Student: The target is the PglD N-terminal domain-containing protein from Sphingobacteriaceae.
Target sequence: MLYIYGATAHAKVAVETAEELKLDIAGLIDKSLLITDVFDYPVELHQEINQEEDMVFLAILDSGLRQRIVSENCFWKYCSLIHPKAHVSKRADIGKGTLILPGASIAPDVQIGNHCVIGSNAVIASNTIVEDFVTIGPNSSIGSNVLIGSGSEISANIHISAEETIEKNSYIMSVQ
Starting antibody Fv, heavy then light, each chain numbered straight through from 1: VH: EVKLLESGPGLVAPSESLSITCTISGFSLKKYKDSWIRQPPGKGLEWLGVIFNERIKAFNSLFKSRLSITRDNSKSQVFLEMDSLQTDDTAMYYCAKSEEGIDLAYWGQGTSVTVSS VL: EIVMTQSPKFMSTSIGDRVNITCKATQNLGDALTWYQQKPGQSPQALIFLASFRATGVPARFTGSGSGTDFTLTINNVKSEDLADYFCLQTLRHETTFGSGTKLEIK

The two are predicted to dock like this:
């Protein structure tokens, strides 16, 4: 059974992606008492996870918080949610717990780590390495042979030139 | 289970080059992020560099001009080459891989390299 | 360059003692620090990651604390098998750096 951890607006995107993948969602887990359901799925404050039978997806946009939750729950099984309308090369490698949203385009020989979020219509060009816990905002374009360090957050509509290295825990925002 | 095994020359003359091979075996591991570390006798650990793929690598800035790291994915091997060896390059040389949440989680048993005339 | 300084360099202790080993960084690491144990004749093994989380199989008597620039590895109720060298590693940057090391001897 699949449990979605977090019941915020991002959780709605995760729930819809899981439904498009025809996964059986058992419910959501949230330590807040503000929301009791998401699209008629129950939200529980406490849920015991069967480490052998259950899967978890973290619907948490904050990369640092996502990393801490994984560290606290290292024995959970995490699944990736790759939207059917994302274009992922068969030669790309995608880690566990990662969300890839509709319209994203992942080129050959890209490696995407664990617990990443790849936004709608994001483009990741060939040979790029995206380390664990990275968030790439919608409509951002990542050049070829880029290294994006773990825990980094790239805003929407950002272009990263080919051959660039983004250090761990970087926050790249658009200049408006 | 991931296993790493270093294989090197043992003894090297000063001013010559070093070549060490790390052979990696195991399941469910990503093929990127292979690292090299050394430990001079009686001293601490020195990180040398990491390879992510053919184009993407990082090196300790103190050794960068002398180091080359390459990989042969078909043989699951990573190679360290170091030029212009001196006696203070005598050390145990290790390869290592990172795993989710733990940098340098898996280490080989190391290979000893002695630089002497 | 992030320099990692450990203290003490050497420590001699008795079985049952409590030991503190410190690691100081020249830059704010947040919690991006890993502790390693290296027993005589062996390769290093991870003890603590993200400053405070024990790696799989590590006894509860090992604890990590601190954040930012000052970090501590604590060994409670020292046992004979804890004879080892201990190293910290900053994991904030891709060019990563080990601490200077601490040798723990058992009386």
């Amino acid at each position: 059974m699949l449990y979605i951890y977090g019941a915020t607006a991002h959780a709605k995107v995760a729930v819809e992606t899981a439904e498009e993948l025809k996964l059986d969602i058992a419910g959501l887990i949230d330590k807040s008492l503000l929301i009791t359901d998401v699209f008629d799925y129950p939200v529980e404050l406490h849920q015991e996870i069967n480490q052998e039978e259950d899967m978890v997806f973290l619907a948490i946009l904050d990369s640092g918080l996502r990393q801490r939750i994984v560290s606290e729950n290292c024995f959970w099984k995490y699944c990736s949610l790759i939207h059917p309308k994302a274009h992922v090369s068969k030669r790309a490698d995608i880690g566990k717990g990662t969300l890839i949203l509709p319209g994203a385009s992942i080129a050959p020989d890209v490696q995407i780590g664990n617990h990443c979020v790849i936004g709608s219509n994001a483009v990741i060009a060939s040979n790029t390495i995206v380390e664990d816990f990275v968030t790439i905002g919608p409509n951002s374009s990542i050049g070829s042979n880029v290294l994006i360090g773990s825990g980094s957050e790239i805003s929407a509509n950002i272009h990263i030139s080919a051959e660039e290295t983004i250090e761990k825990n970087s926050y790249i925002m658009s200049v408006q | 289970e991931v296993k790493l095994l270093e294989s090197g020359p043992g003894l090297v003359a000063p001013s010559e080059s070093l070549s060490i091979t790390c052979t990696i075996s195991g399941f469910s591991l990503k093929k990127y992020k292979d690292s090299w570390i050394r430990q001079p006798p009686g001293k601490g650990l020195e990180w040398l560099g990491v390879i992510f793929n053919e184009r993407i690598k990082a090196f300790n800035s103190l050794f960068k001009s002398r180091l080359s790291i390459t990989r042969d994915n078909s043989k699951s091997q990573v190679f360290l080459e170091m030029d212009s060896l001196q006696t203070d390059d005598t050390a145990m040389y290790y390869c290592a891989k990172s795993e989710e949440g733990i940098d340098l989680a898996y280490w080989g048993q190391g290979t000893s390299v002695t630089v002497s005339s | 360059e992030i320099v990692m300084t450990q203290s003490p360099k050497f420590m001699s202790t008795s079985i049952g003692d409590r030991v503190n080993i410190t690691c100081k960084a020249t830059q704010n690491l947040g919690d991006a620090l890993t502790w390693y144990q290296q027993k005589p004749g062996q390769s290093p093994q991870a003890l603590i990651f993200l400053a405070s989380f024990r790696a799989t199989g590590v006894p509860a008597r090992f604890t990590g604390s601190g954040s930012g620039t000052d970090f501590t590895l604590t060994i409670n109720n020292v046992k004979s098998e804890d004879l080892a060298d201990y190293f910290c590693l900053q994991t904030l940057r891709h060019e990563t750096t080990f601490g200077s090391g601490t040798k723990l001897e058992i009386k």
Every structure and binding effect discussed here is computed, not measured at the bench.

Student: How does heavy E100->I, in CDR-H3, change affinity for the target?

Tutor: It probably raises it, so I100 is carried forward. In the starting model, heavy E100 forms a salt bridge with target K96 and a hydrogen bond to H115. Isoleucine gives up both and rests against N114 and F133 instead. Light H94 also loses a backbone hydrogen bond to E167. A likely reason for the gain is that an uncharged side chain suits the aromatic F133 better than glutamate does.

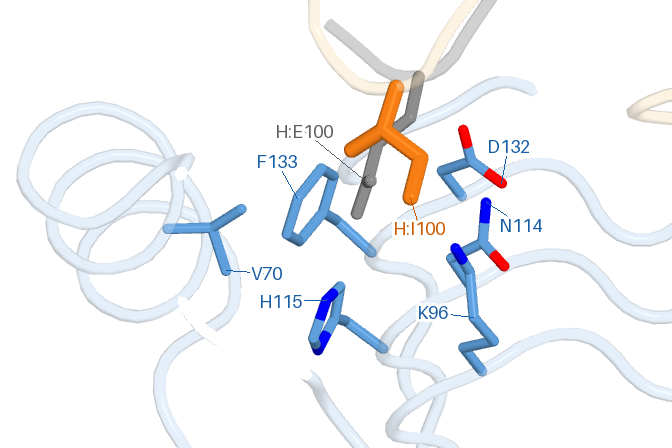
Heavy E100->I, with the old side chain in gray, the new one in orange and target residues including K96, N114, H115 and F133 in blue. Only one of the repeated predictions is pictured each time, with dashes for its possible hydrogen bonds; the text goes by what most predictions agree on, which may be fewer bonds.

Student: We would like to know, if possible, whether the heavy Y32->S + heavy I56->F variant should be considered a downgrade from the running best. The first is in CDR-H1, the second in CDR-H2.

Tutor: No, essentially a lateral move by prediction, and the running best stays as it is. Heavy Y32 touches target Q111 and I129, while serine reaches nothing steadily. Heavy I56 lies against I129, N145 and L147; phenylalanine keeps those contacts and adds V146. Elsewhere, heavy N53 loses its hydrogen bond to the backbone of N127. Perhaps the extra contact at 56 offsets the losses, but the pair can't be separated.

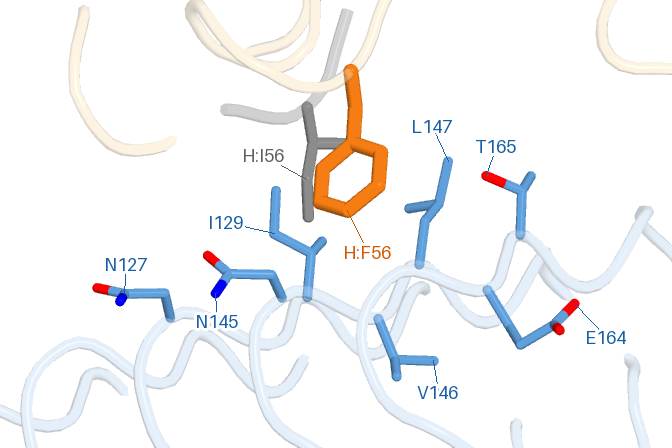
Heavy I56->F beside target residues including I129, N145, V146 and L147.

Student: Could you possibly give me your verdict on heavy G101->N + light R93->V, in CDR-H3 and CDR-L3: a help, a hindrance, or neither for binding the target?

Tutor: A help, according to the predictions, and both substitutions join the running best. Heavy G101 has no steady contact with the target. Asparagine there hydrogen-bonds to Q67 and S71 and touches F133. Light R93 only grazes E167 and K168, whereas valine settles against E167. The new polar contacts at 101 plausibly contribute, since Q67 and S71 are polar themselves, but nothing here shows how the credit divides.

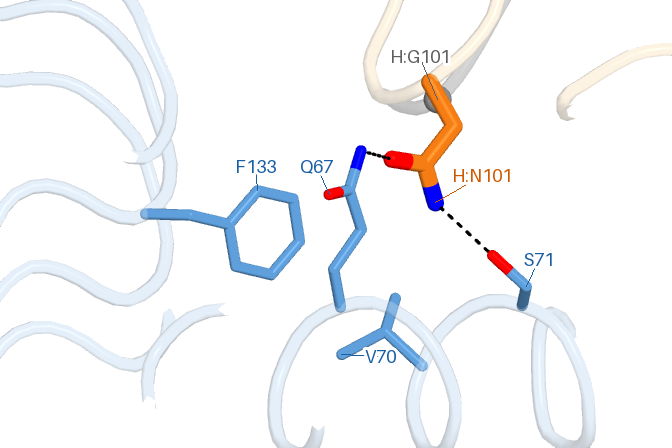
Heavy G101->N near target Q67, V70, S71 and F133.

Student: How does light T91->D + light L92->F, both in CDR-L3, change affinity for the target?

Tutor: It probably raises it, and the pair is carried forward. At light 91, the backbone hydrogen bond to target K168 is there before and after. Light L92 makes only loose contact with K168 and N169; phenylalanine lies against N169 and its backbone hydrogen-bonds to that residue. One thing is lost: the salt bridge from heavy D103 to K168. Aspartate may help by placing a negative charge near the positive K168, though the two substitutions arrive together.

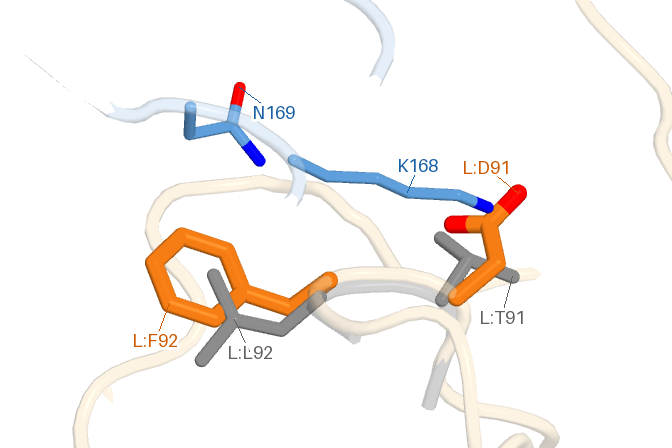
Light T91->D and light L92->F beside target K168 and N169.

Student: We would like to know, if possible, whether the heavy Y32->Q + heavy F52->H variant, in CDR-H1 and CDR-H2, should be considered a downgrade from the running best.

Tutor: Yes, a downgrade in the predictions, so neither substitution is kept. Position 32 hardly changes: tyrosine and glutamine both make only slight contact with target Q111. Heavy F52 lies against I129, E131 and L147, and histidine keeps I129 and L147 but loses E131. Histidine is also more polar than phenylalanine, which may suit the greasy I129 and L147 less well.

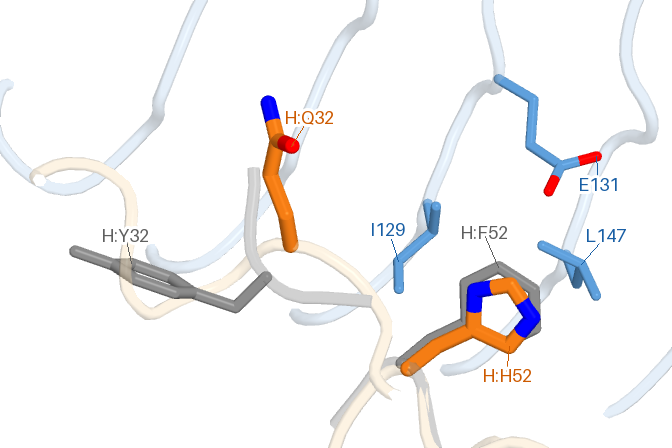
Heavy Y32->Q and heavy F52->H, with target I129, E131 and L147.

Student: Could you possibly give me your verdict on heavy I56->M + light F49->N, the first in CDR-H2 and the second in the light framework: a help, a hindrance, or neither for binding the target?

Tutor: Neither, really, as far as the predictions go, and the running best is unchanged. Methionine at heavy 56 keeps isoleucine's contacts with I129, N145 and L147 and adds V146. Light F49 sits only lightly by S71, and asparagine hydrogen-bonds to it. Against that, heavy N53 loses its hydrogen bond to the backbone of N127, and heavy N101 loses the one to Q67. Gains and losses may simply cancel.

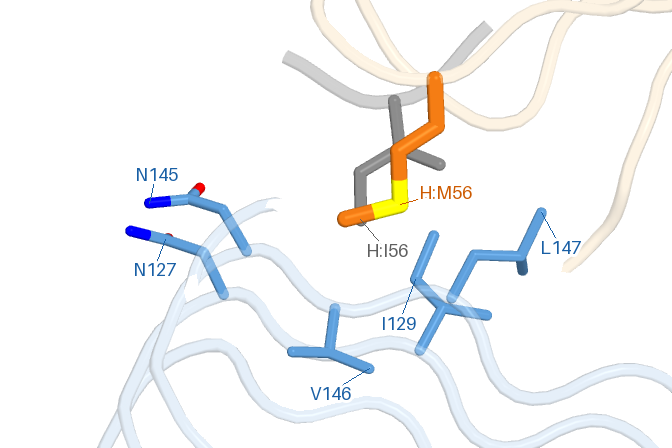
Heavy I56->M among target residues including I129, N145, V146 and L147.

Student: How does heavy F52->L + heavy N53->Q, both in CDR-H2, change affinity for the target?

Tutor: It probably lowers it, and by a large margin; the running best stands. Leucine at 52 keeps only weak contact with I129, E131 and L147, where phenylalanine sits firmly. Glutamine at 53 looks good on paper: it keeps asparagine's hydrogen bond to the backbone of N127 and adds others to Q111 and the backbone of D109. The weakened contact at 52, where a smaller, non-aromatic side chain replaces phenylalanine, is the likelier culprit, but the pair leaves that open.

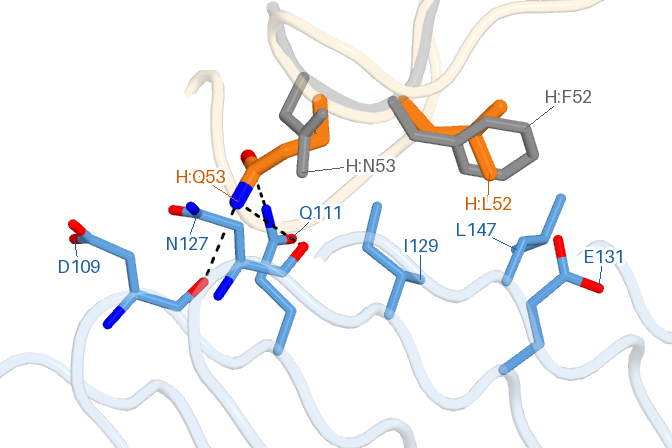
Heavy F52->L and heavy N53->Q, with target residues including D109, Q111, N127 and I129.

Student: We would like to know, if possible, whether the heavy N53->Y variant, again in CDR-H2, should be considered a downgrade from the running best.

Tutor: Yes, a downgrade, and a large one by prediction, so N53 stays. This is a single substitution, so the effect belongs to it alone. Asparagine hydrogen-bonds to the backbone of target N127 and rests on I129. Tyrosine only brushes D109, N127 and I129, and its neighbors suffer too: heavy F52 loses E131 and heavy R55 loses its contact with the side of N145. Tyrosine is probably too bulky for this spot.

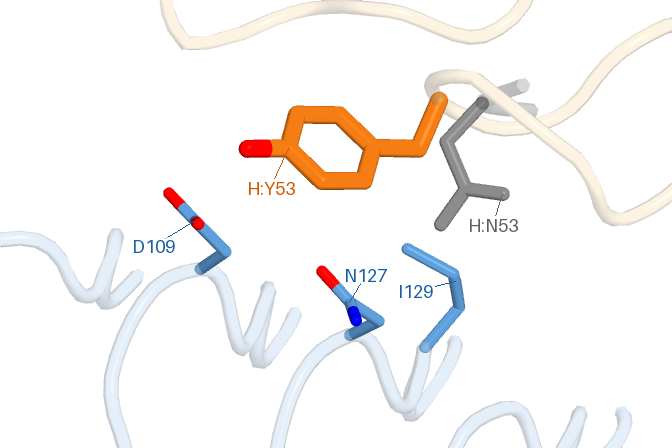
Heavy N53->Y beside target D109, N127 and I129.

Student: Could you possibly give me your verdict on heavy R55->S + light D91->V, in CDR-H2 and CDR-L3: a help, a hindrance, or neither for binding the target?

Tutor: A hindrance, and a predicted drop that is large; both originals are retained. Heavy R55 forms a salt bridge with target E163 and touches N145. Serine still reaches N145, even hydrogen-bonding to it, but the salt bridge is gone. Light V91 keeps the backbone hydrogen bond to K168 without aspartate's negative charge. Each substitution removes a charge that is opposite to a nearby target charge, which may explain the fall, though not which matters more.

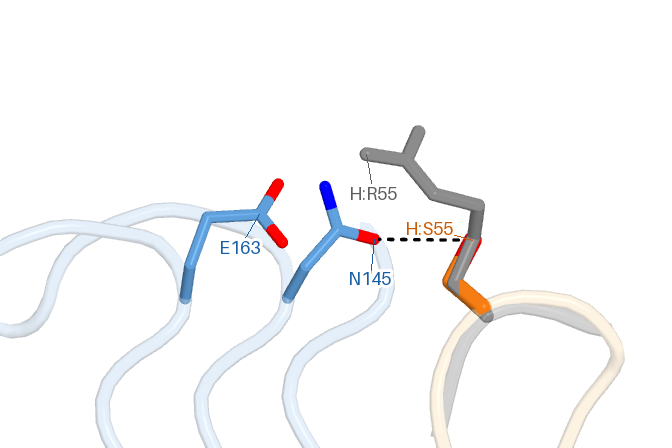
Heavy R55->S with target N145 and E163.

Student: How does heavy K33->R + light F92->D, in CDR-H1 and CDR-L3, change affinity for the target?

Tutor: It probably lowers it, again by a lot, and the running best is kept. Arginine at heavy 33 does what lysine does, pairing with target E131 while sitting near the like-charged K168. At light 92, phenylalanine's contacts with N169 disappear. Aspartate hydrogen-bonds to the backbone of K168 but lies close to E167. Light H94 also loses its hydrogen bond to E131. Two negative charges side by side, D92 and E167, are a plausible cause, but arginine isn't cleared.

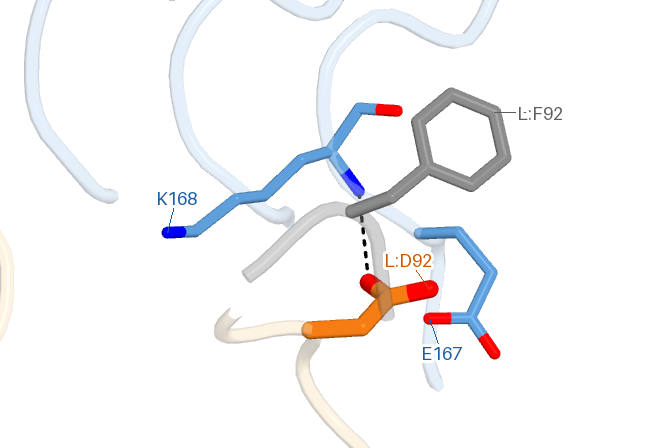
Light F92->D near target E167 and K168, with the old binder laid onto the new pose.

Student: We would like to know, if possible, whether the heavy I56->T + heavy I100->T variant, in CDR-H2 and CDR-H3, should be considered a downgrade from the running best.

Tutor: No, essentially a lateral move in the predictions, so both isoleucines remain. Threonine at 56 keeps L147 but lets go of I129 and N145. Threonine at 100 still touches F133 and trades its contact with the side of N114 for a hydrogen bond to it. That new bond may make up for what is lost at 56.

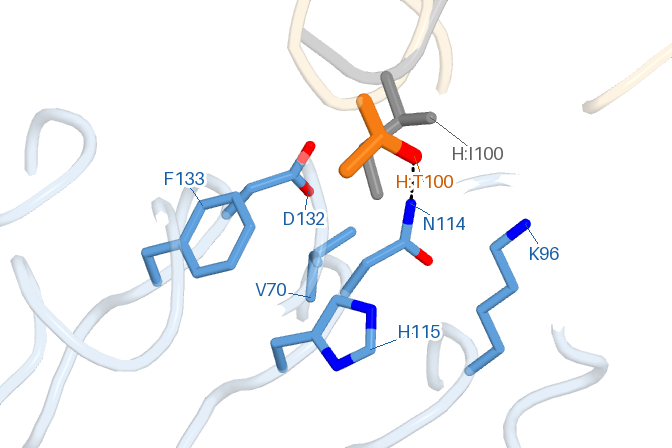
Heavy I100->T near target residues including N114, H115 and F133.

Student: Could you possibly give me your verdict on light G30->R + light S52->D, in CDR-L1 and CDR-L2: a help, a hindrance, or neither for binding the target?

Tutor: A help, the predictions say, and both become part of the running best. Neither original residue has a steady contact with the target. Arginine at light 30 hydrogen-bonds to N169, and aspartate at light 52 forms a salt bridge with R68. Putting a negative charge opposite R68 is a sensible source of the gain, but arginine may share in it.

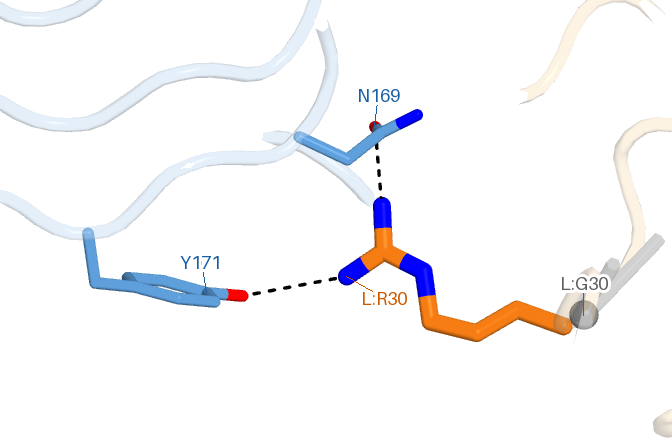
Light G30->R beside target N169 and Y171.

Student: How does heavy K31->G, in CDR-H1, change affinity for the target?

Tutor: It probably leaves it unchanged, and K31 stays. Lysine here has no steady contact with the target, and glycine merely grazes Q111. With so little contact to lose, a level result is unsurprising.

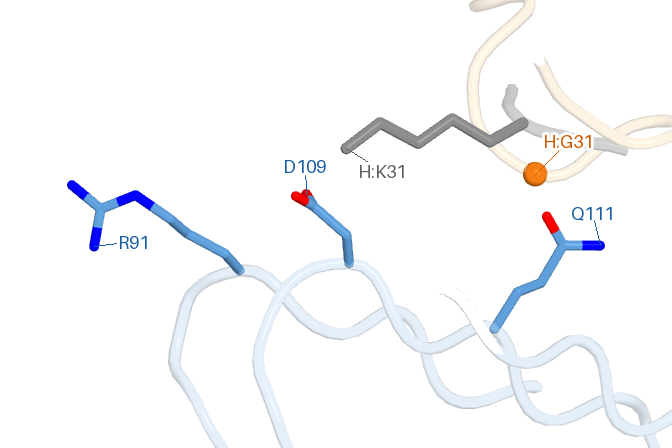
Heavy K31->G near target R91, D109 and Q111.

Student: We would like to know, if possible, whether the heavy F52->Y + light D91->F variant, in CDR-H2 and CDR-L3, should be considered a downgrade from the running best.

Tutor: Yes, a downgrade by prediction, and it isn't adopted. Tyrosine at 52 keeps phenylalanine's contacts with I129, E131 and L147 and adds a hydrogen bond to E131, so the contacts there don't explain the result. The light chain fares worse: F91 loses the backbone hydrogen bond to K168, and H94 swaps its hydrogen bonds to E131 and E167 for one to the backbone of I166. Losing aspartate's negative charge beside K168 may add to the damage.

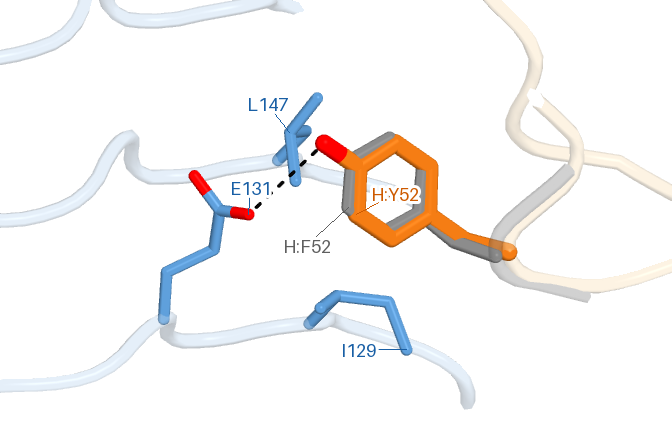
Heavy F52->Y against target I129, E131 and L147.

Student: Which design comes out on top?

Tutor: The one with heavy E100->I and G101->N, and light G30->R, S52->D, T91->D, L92->F and R93->V. It is predicted to bind far better than the starting design.
Final design, heavy then light: VH: EVKLLESGPGLVAPSESLSITCTISGFSLKKYKDSWIRQPPGKGLEWLGVIFNERIKAFNSLFKSRLSITRDNSKSQVFLEMDSLQTDDTAMYYCAKSEINIDLAYWGQGTSVTVSS VL: EIVMTQSPKFMSTSIGDRVNITCKATQNLRDALTWYQQKPGQSPQALIFLADFRATGVPARFTGSGSGTDFTLTINNVKSEDLADYFCLQDFVHETTFGSGTKLEIK

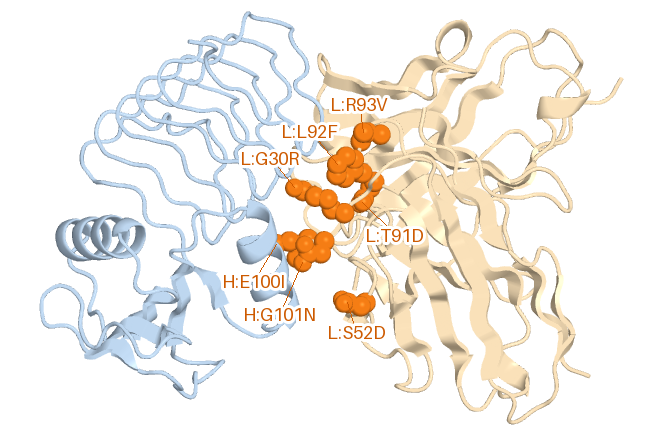
The whole final complex, with the target in pale blue, the binder in pale orange and the side chains that differ from the start as orange spheres.

Student: So what does this target want from a binder?

Tutor: The predictions favor an aromatic, nonpolar side chain at heavy 52, over I129 and L147: histidine, leucine and tyrosine all appear in variants that fall, though always with a partner. Heavy 53 wants a compact polar residue such as asparagine; tyrosine is clearly unfavorable, and glutamine is doubtful. Heavy 55 should probably stay arginine, facing E163, and heavy K33 pairs with E131. At heavy 100, isoleucine beats glutamate by F133, and threonine may serve. Asparagine at heavy 101 looks useful for reaching Q67 and S71.

On the light chain, aspartate at 91 near K168 and at 52 opposite R68 both look favorable, as do phenylalanine at 92 against N169 and arginine at 30, though each was tested only in company. Heavy 56 seems tolerant, and heavy 31 matters little. Avoid bulk at heavy 53, and be wary of giving up charges that face opposite ones, or of placing a negative charge beside E167.